The binder covered a patch of a putative restriction endonuclease domain-containing protein from Chloroflexota, where a helix lay beside several strands and their connecting loops.

Target sequence: MEATKVLTKALMRAEDLFKLPDGGRHYELVRGELIEMSPPGGQHGRIALRVGSRLLAHVESRQLGQVIVESGFRLESNPDTVRGPDVSFMAASRIPAGGIPTGFISGAPDLAVEIVSPGDTVDEIQAKVDDYLSHGTQQVWVIHPATQSVTVYDADGTTQRLRKDDLLDGGEVVPGFSARVGELF

Starting binder, a 70-residue minibinder: MDKETEELFDEADELFKELNKKKMFKKFPQALKKRFQIDWLEYTKGDNITEEEKEELKEMVKELKEIYNQ

A model of the two together, with the target as the first chain:
């Protein structure tokens, strides 16, 4: 009798993830299943900073909300899903009176930014984009370092492919934001 | 990238623009999946696309045309 009780394995909760020794920073939670994430490379970190800093400068000068890096968002509960977009934006109206919490943020960001790493697969990125959009994210930016391009997935179901000479426009999600794609690399 | 492969990616781009205009990505989630797959192929392989991957690209473009013509 080797494995008749394997079905009793409990699904992981967001609280369990947050209590991991590293705060769960190398993991995401998808409907209770722990998913290990590859450590980011140097170019990934550089691009995240260049995107985040441009968003931050724009957002703060106009008091539009908050720009956050590598924060976990609890998109759904029971079973729990926690995704950590590389960069995110939350509109001021979405921020609780107590401010950004010390733990994971409940709900979805208005903008999620994912920077593709060499170890990522198309299915993994698609799953993240689907999770963000289905839980209220207005736009997802998927950044492809190898081609210096960005694909914008909008909650209205449209997509736009932007190459290095195109402008990345924040639209209604980040009003007035614009950056030339090539400058993000 | 050889000329045939480049033309396939260009054709896909034009189809995606038309699908956006008709708002067909919401009606046909499989079209959005093809968007991910085709973009992934171009962004990660580019000039290094294999003959097998080129055949996959041809089939994906054909499927997009079928969706577009609905």
């Amino acid at each position: 009798m080797e494995a008749t009780k394997v079905l009793t394995k409990a699904l992981m909760r967001a609280e369990d993830l947050f209590k991991l020794p590293d705060g769960g920073r190398h993991y995401e939670l998808v409907r209770g299943e722990l998913i290990e994430m590859s450590p980011p490379g140097g170019q990934h970190g550089r691009i995240a900073l260049r995107v985040g800093s441009r968003l931050l400068a724009h957002v703060e000068s106009r008091q539009l909300g908050q720009v956050i890096v590598e924060s976990g968002f609890r998109l759904e509960s029971n079973p729990d899903t926690v995704r950590g977009p590389d960069v995110s934006f939350m509109a001021a109206s979405r921020i609780p009176a107590g401010g950004i919490p010390t733990g994971f943020i409940s709900g979805a960001p208005d903008l999620a930014v994912e920077i593709v790493s060499p170890g990522d697969t198309v299915d993994e990125i698609q799953a993240k984009v689907d999770d963000y959009l289905s839980h209220g994210t207005q736009q997802v930016w998927v950044i492809h370092p190898a081609t210096q391009s960005v694909t914008v997935y909008d909650a209205d179901g449209t997509t736009q492919r932007l190459r290095k000479d195109d402008l990345l426009d924040g639209g209604e999600v980040v009003p007035g934001f614009s950056a030339r794609v090539g400058e993000l690399f | 990238m050889d000329k045939e492969t480049e033309e396939l990616f260009d054709e896909a781009d034009e189809l995606f623009k038309e699908l956006n205009k008709k708002k067909m990505f919401k009606k046909f989630p499989q079209a959005l999946k093809k968007r991910f797959q085709i973009d992934w192929l171009e962004y990660t392989k580019g000039d290094n696309i294999t003959e097998e991957e080129k055949e996959e690209l041809k089939e994906m473009v054909k499927e997009l045309k079928e969706i577009y013509n609905q």

On the target, Val122, Ile125 and Val129 of the helix formed a nonpolar surface with Tyr153. Beside it lay the more polar His144, Thr147 and Ser149, the positively charged Arg161 and Arg163, and a stretch of strand running from Gly157 to Thr159. The binder met this surface mainly through its second helix, with help from its first helix and the intervening loop. All structures and binding effects described here were computed, so however plausible they seem, they remain predictions.

## Variant 1: Lys26 to Tyr

The starting design served as the first parent sequence. Its loop residue Lys26 only grazed the target's Ala155, Asp156 and Gly157. Substituting Tyr was flagged as a possible loss of predicted affinity, and Lys stayed. No reliable bound arrangement emerged, leaving the cause unclear.

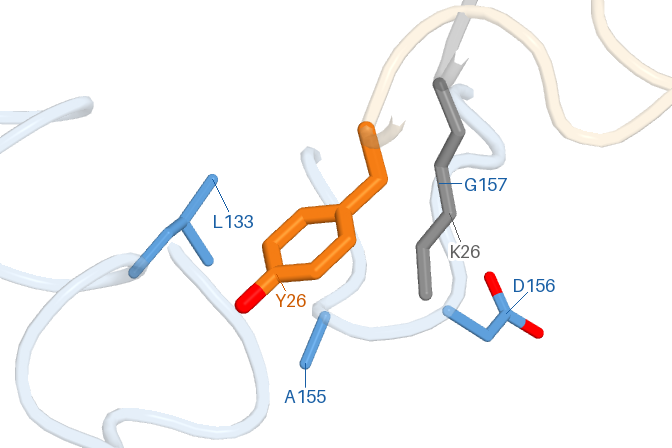
Lys26 to Tyr, with the old side chain in gray, the new one in orange, and target residues Leu133, Ala155, Asp156 and Gly157 in blue. Only one of the repeated predictions is pictured each time, with dashes for its possible hydrogen bonds; the discussion ignores those that don't recur across predictions.

## Variant 2: Asp13 to Ser and Lys33 to Met

The binder's Asp13, in the first helix, formed salt bridges with target Arg161 and Arg163, while its Lys33, in the second, rested against target Gln126. When both substitutions entered the parent sequence, predicted binding declined, and neither was kept. The complex could not be modelled confidently. Lost charge pairing may have mattered, but neither substitution was tested alone.

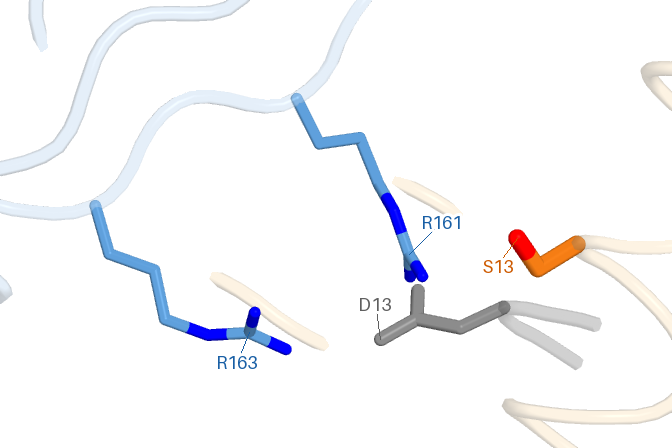
Asp13 to Ser, beside target Arg161 and Arg163.

## Variant 3: Tyr43 to Asp

Tyr43, in the binder's second helix, lay against target His144, Thr147, Ser149 and Arg161, and hydrogen-bonded to Thr151 and Arg161. Asp was predicted to improve binding and joined the parent sequence. It hydrogen-bonded to His144, Thr147 and Ser149 and formed a salt bridge with Arg161, which lost its pairing with binder Asp13. A short polar side chain apparently suited this polar site better than a bulky ring.

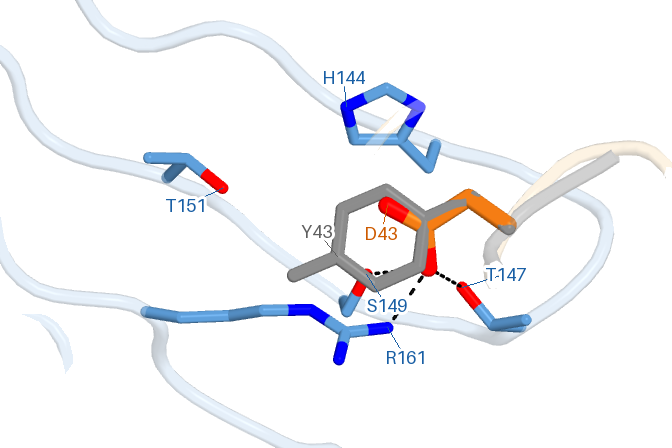
Tyr43 to Asp, among target His144, Thr147, Ser149, Thr151 and Arg161.

## Variant 4: Arg35 to Glu

Arg35, in the binder's second helix, touched target Thr159 and hydrogen-bonded to it. With Glu, the modelled interface became much weaker, so Arg remained. No trustworthy placement was found. Although an acid might seem a natural partner for nearby target Arg161, Glu may have lacked the reach to replace Arg along the strand.

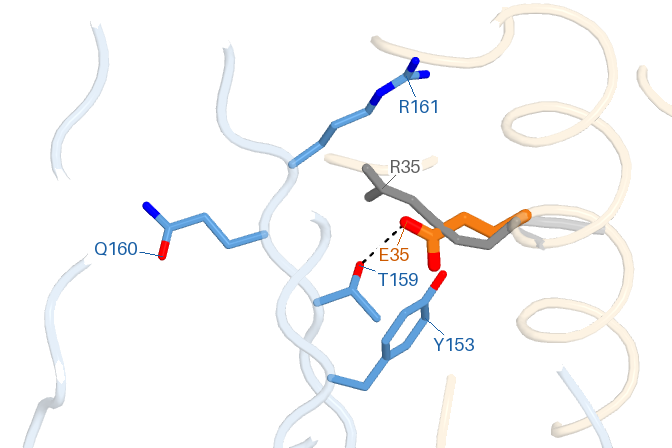
Arg35 to Glu, near target Tyr153, Thr159 and Arg161.

## Variant 5: Leu32 to Ala

Leu32, in the binder's second helix, leaned on target Tyr153. The prediction flagged Ala as a possible affinity loss, and it was discarded. Ala merely brushed target Gln126. Binder Asp39 gained a salt bridge to target Arg161, but binder Asp43 lost its hydrogen bonds to Thr147 and Ser149. A methyl group was probably too small to cover the tyrosine ring.

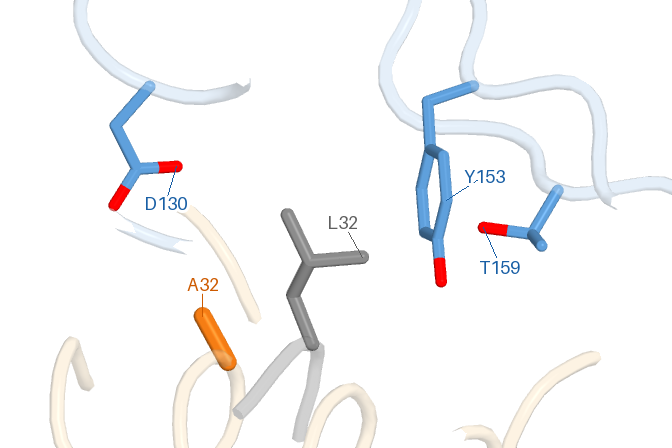
Leu32 to Ala, with target Asp130, Tyr153 and Thr159.

## Variant 6: Lys23 to Ala and Asp43 to Arg

The binder's loop residue Lys23 scarcely reached target Asp156, whereas its Asp43 engaged target His144, Thr147, Ser149 and Arg161. When the pair was introduced, computed binding fell, and the parent sequence stood. The bound geometry was uncertain. Repulsion between the new Arg and target Arg161 was a plausible cause, though the loop substitution could have contributed.

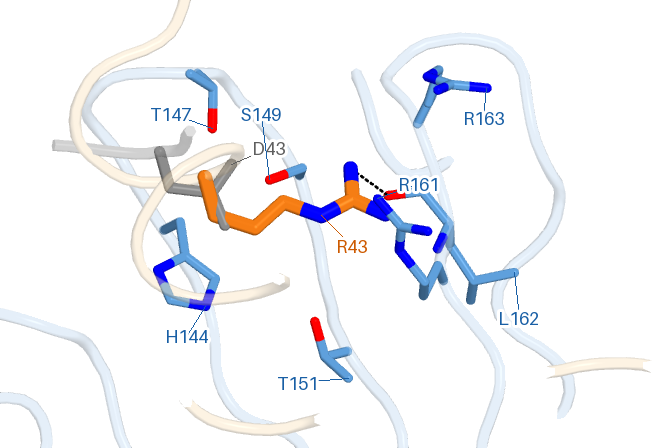
Asp43 to Arg, near target His144, Thr147, Arg161 and Arg163.

## Variant 7: Asp43 to Gln

Here the binder's Asp43, with the same polar contacts, gave way to a longer, neutral amide. This probably impaired binding, according to the prediction, and Asp was retained. Gln still touched target His144 and Thr147 and hydrogen-bonded to His144, but lacked the bonds to Thr147, Ser149 and Arg161. Binder Asp39 paired with Arg161 instead. The extra length may have spoiled the fit.

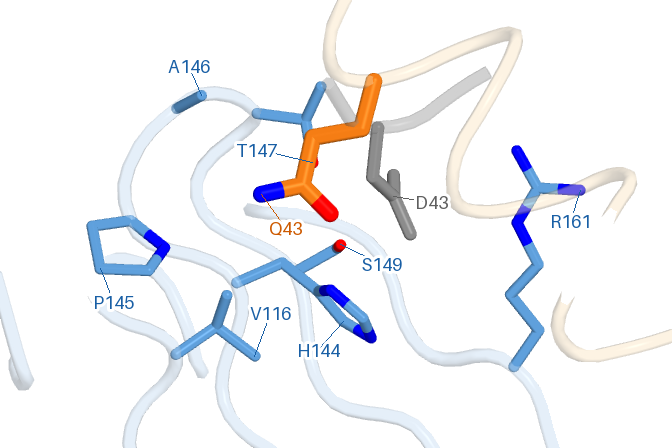
Asp43 to Gln, beside target His144, Thr147, Ser149 and Arg161.

## Variant 8: Arg35 to Phe

An aromatic ring replaced the binder's Arg35, the hydrogen-bonding partner of target Thr159. Under this substitution the interface was expected to become far weaker, and it was dropped. No dependable complex was obtained. Since Glu had also fared badly, the position seemed to favor a long, flexible hydrogen-bond donor.

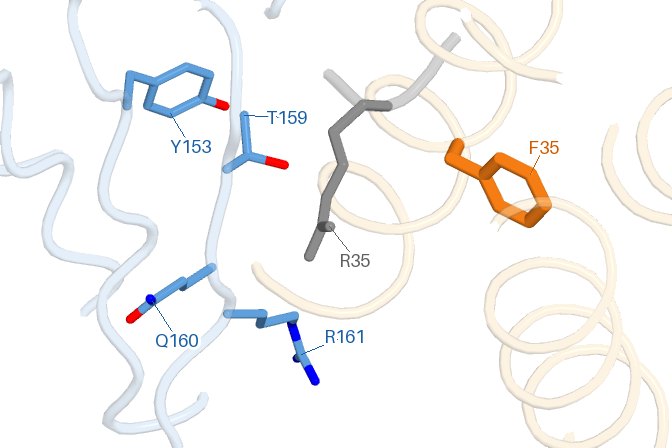
Arg35 to Phe, with target Tyr153, Thr159 and Arg161.

## Variant 9: Asp43 to Lys

This substitution reversed the charge of binder Asp43, which paired with target Arg161 beside His144. It drew a flag for a large predicted affinity loss, and Asp stayed. The new contacts could not be established, but a long, positive side chain probably both crowded the site and repelled Arg161.

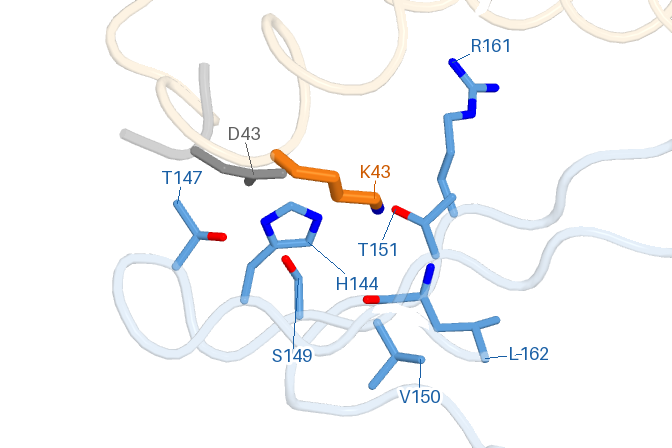
Asp43 to Lys, among target His144, Thr147, Ser149 and Arg161.

## Variant 10: Phe25 to Leu

Phe25, in the binder's loop, made only glancing contact with target Gly157 and Thr159. When Leu took its place, predicted binding improved greatly, and the variant became the parent sequence. Leu settled against target Thr158. Binder Phe16 and Leu32 now reached target Thr159, and binder Arg35 reached Thr151 while losing its hydrogen bond to Thr159. Binder Trp40 lost contact with target Val116 and Asp120. The smaller hydrophobic side chain may have let both helices sit closer to the strands.

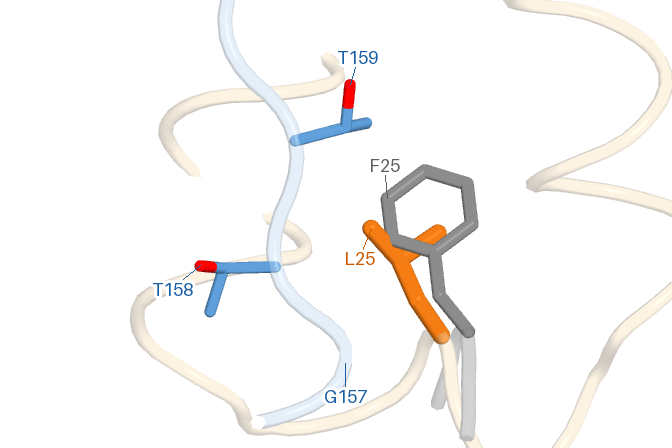
Phe25 to Leu, alongside target Gly157, Thr158 and Thr159.

## Variant 11: Glu42 to Thr

Glu42, in the binder's second helix, touched target Thr147 and formed salt bridges with Arg161 and Arg163. Thr probably made little difference to computed binding, so Glu was kept. Thr lay against Arg161, while binder Asp10 picked up a salt bridge with Arg163, perhaps offsetting the lost pairings.

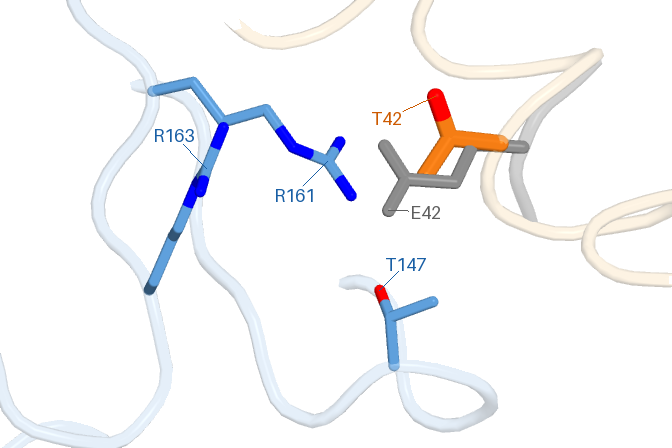
Glu42 to Thr, near target Thr147, Arg161 and Arg163.

## Variant 12: Trp40 to Thr and Asp43 to Trp

In the binder's second helix, Trp40 rested on target Val122, and Asp43 bonded to target His144, Thr147 and Arg161. With both replaced, the predicted interface became much weaker, and neither substitution survived. The binder could not be placed with confidence. Lost nonpolar bulk at position 40, crowding at position 43, or both could have been responsible.

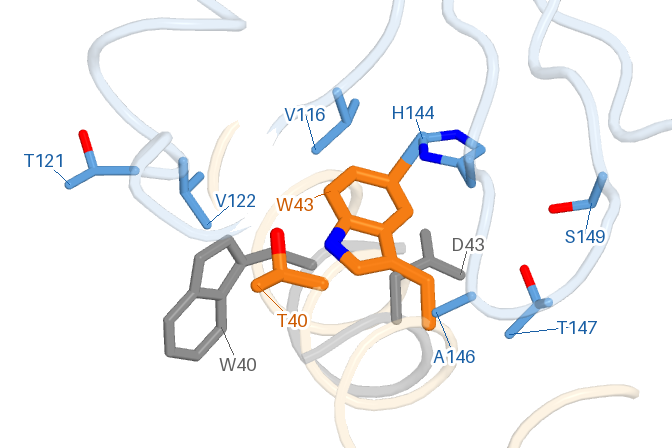
Trp40 to Thr and Asp43 to Trp, with target Thr121, Val122, His144 and Thr147.

## Variant 13: Leu25 to Thr

The binder's Leu25 sat against target Thr158. Thr was flagged for a large loss in expected affinity, and Leu remained. Thr hydrogen-bonded to the backbone of target Gly157 instead. Binder Leu32 left target Thr159, although binder Trp40 gained contact with Val116, Asp120 and Thr121. A new hydrogen bond apparently could not replace the nonpolar fit of Leu.

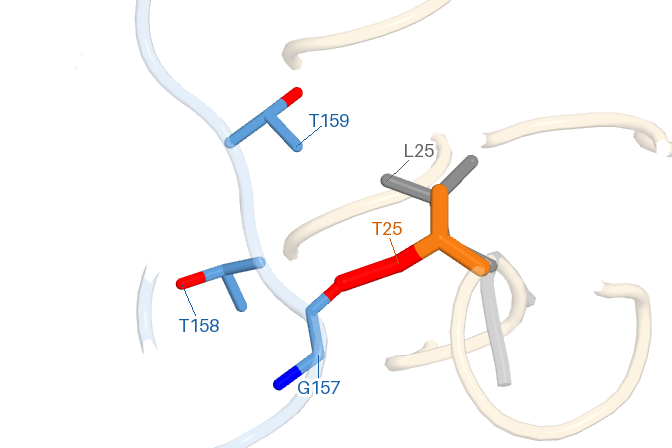
Leu25 to Thr, alongside target Gly157, Thr158 and Thr159.

## Variant 14: Asp43 to Asn and Thr44 to Asn

Binder Asp43 held target His144, Thr147 and Arg161, while its helical neighbor Thr44 had no lasting target contact. When both became Asn, modelled binding improved, and both were carried into the parent sequence. Asn43 hydrogen-bonded to the same partners, Asn44 made no consistent contact, and binder Lys33 gained a salt bridge with target Asp123. Short length and hydrogen bonding thus seemed more important than negative charge at position 43, though neither substitution could be credited alone.

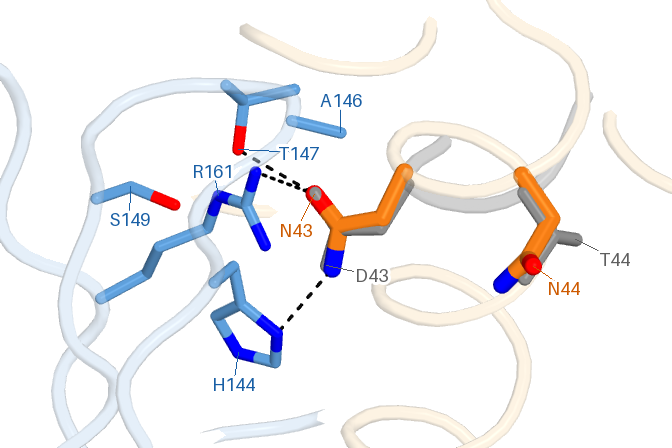
Asp43 to Asn and Thr44 to Asn, with target His144, Thr147, Ser149 and Arg161.

## Variant 15: Phe36 to Leu

Phe36, in the binder's second helix, nestled among target Ile125, Gln126, Val129 and Tyr153. Leu was predicted to impair binding severely and was rejected. It kept most of these neighbors but exchanged Val129 for Val122, and the salt bridge from binder Lys33 to target Asp123 disappeared. The broad ring probably filled the space between the target's helix and strand more completely.

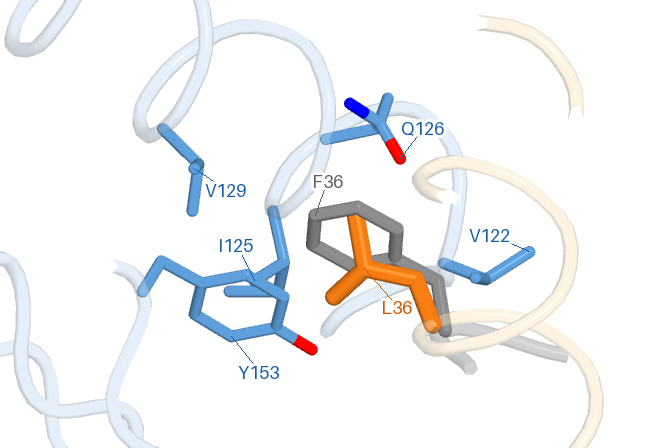
Phe36 to Leu, among target Val122, Ile125, Gln126, Val129 and Tyr153.

## Variant 16: Trp40 to Phe

The binder's Trp40 touched target Thr121 and Val122 and hydrogen-bonded to the backbone of Asp120. Under Phe, the computed interface became weaker, so Trp stayed. Phe additionally reached target Val116, Ile125 and His144, but lacked the ring NH needed for that hydrogen bond. Binder Asn43 also traded its hydrogen-bonding partners for the backbone of target Ala146. The wider contact apparently did not repay these polar losses.

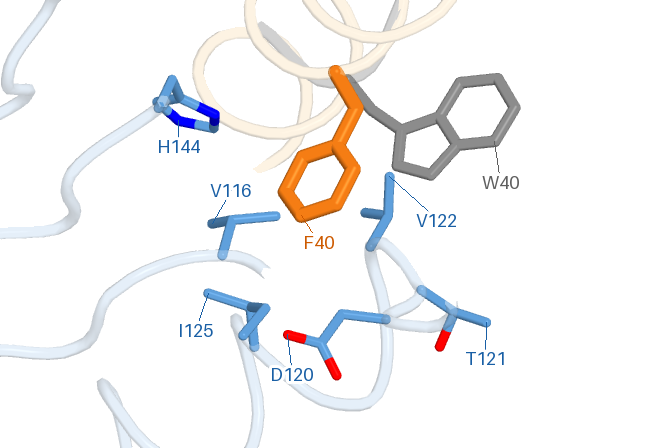
Trp40 to Phe, near target Val116, Asp120, Thr121, Val122, Ile125 and His144.

## The resulting design

Variant 14 was the best overall, with far better predicted binding than the start. It carried Phe25 to Leu, Tyr43 to Asn (by way of Asp) and Thr44 to Asn.

Final sequence: MDKETEELFDEADELFKELNKKKMLKKFPQALKKRFQIDWLENNKGDNITEEEKEELKEMVKELKEIYNQ

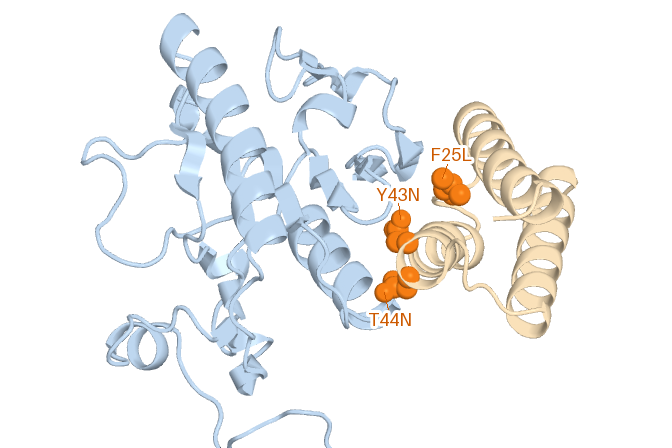
The final complex, with the target in pale blue, the binder in pale orange and side chains that differ from the start as orange spheres.

The predictions favored a binder with a nonpolar center: Phe36 against target Ile125, Val129 and Tyr153, Leu32 against Tyr153, and Trp40 covering Val122 while bonding to the Asp120 backbone. Along the target's Thr158 and Thr159, they preferred a medium-sized hydrophobic residue at binder position 25 and a long Arg at 35. Binder position 43 did best with a short hydrogen-bonding side chain facing target His144, Thr147 and Arg161. Acidic binder residues complemented the target's arginines, although Glu42 was replaceable. The predictions argued against shrinking the central side chains, putting a small polar residue at 25 or Tyr at 26, replacing Arg35 with an acid or a ring, and placing long or positively charged residues at 43.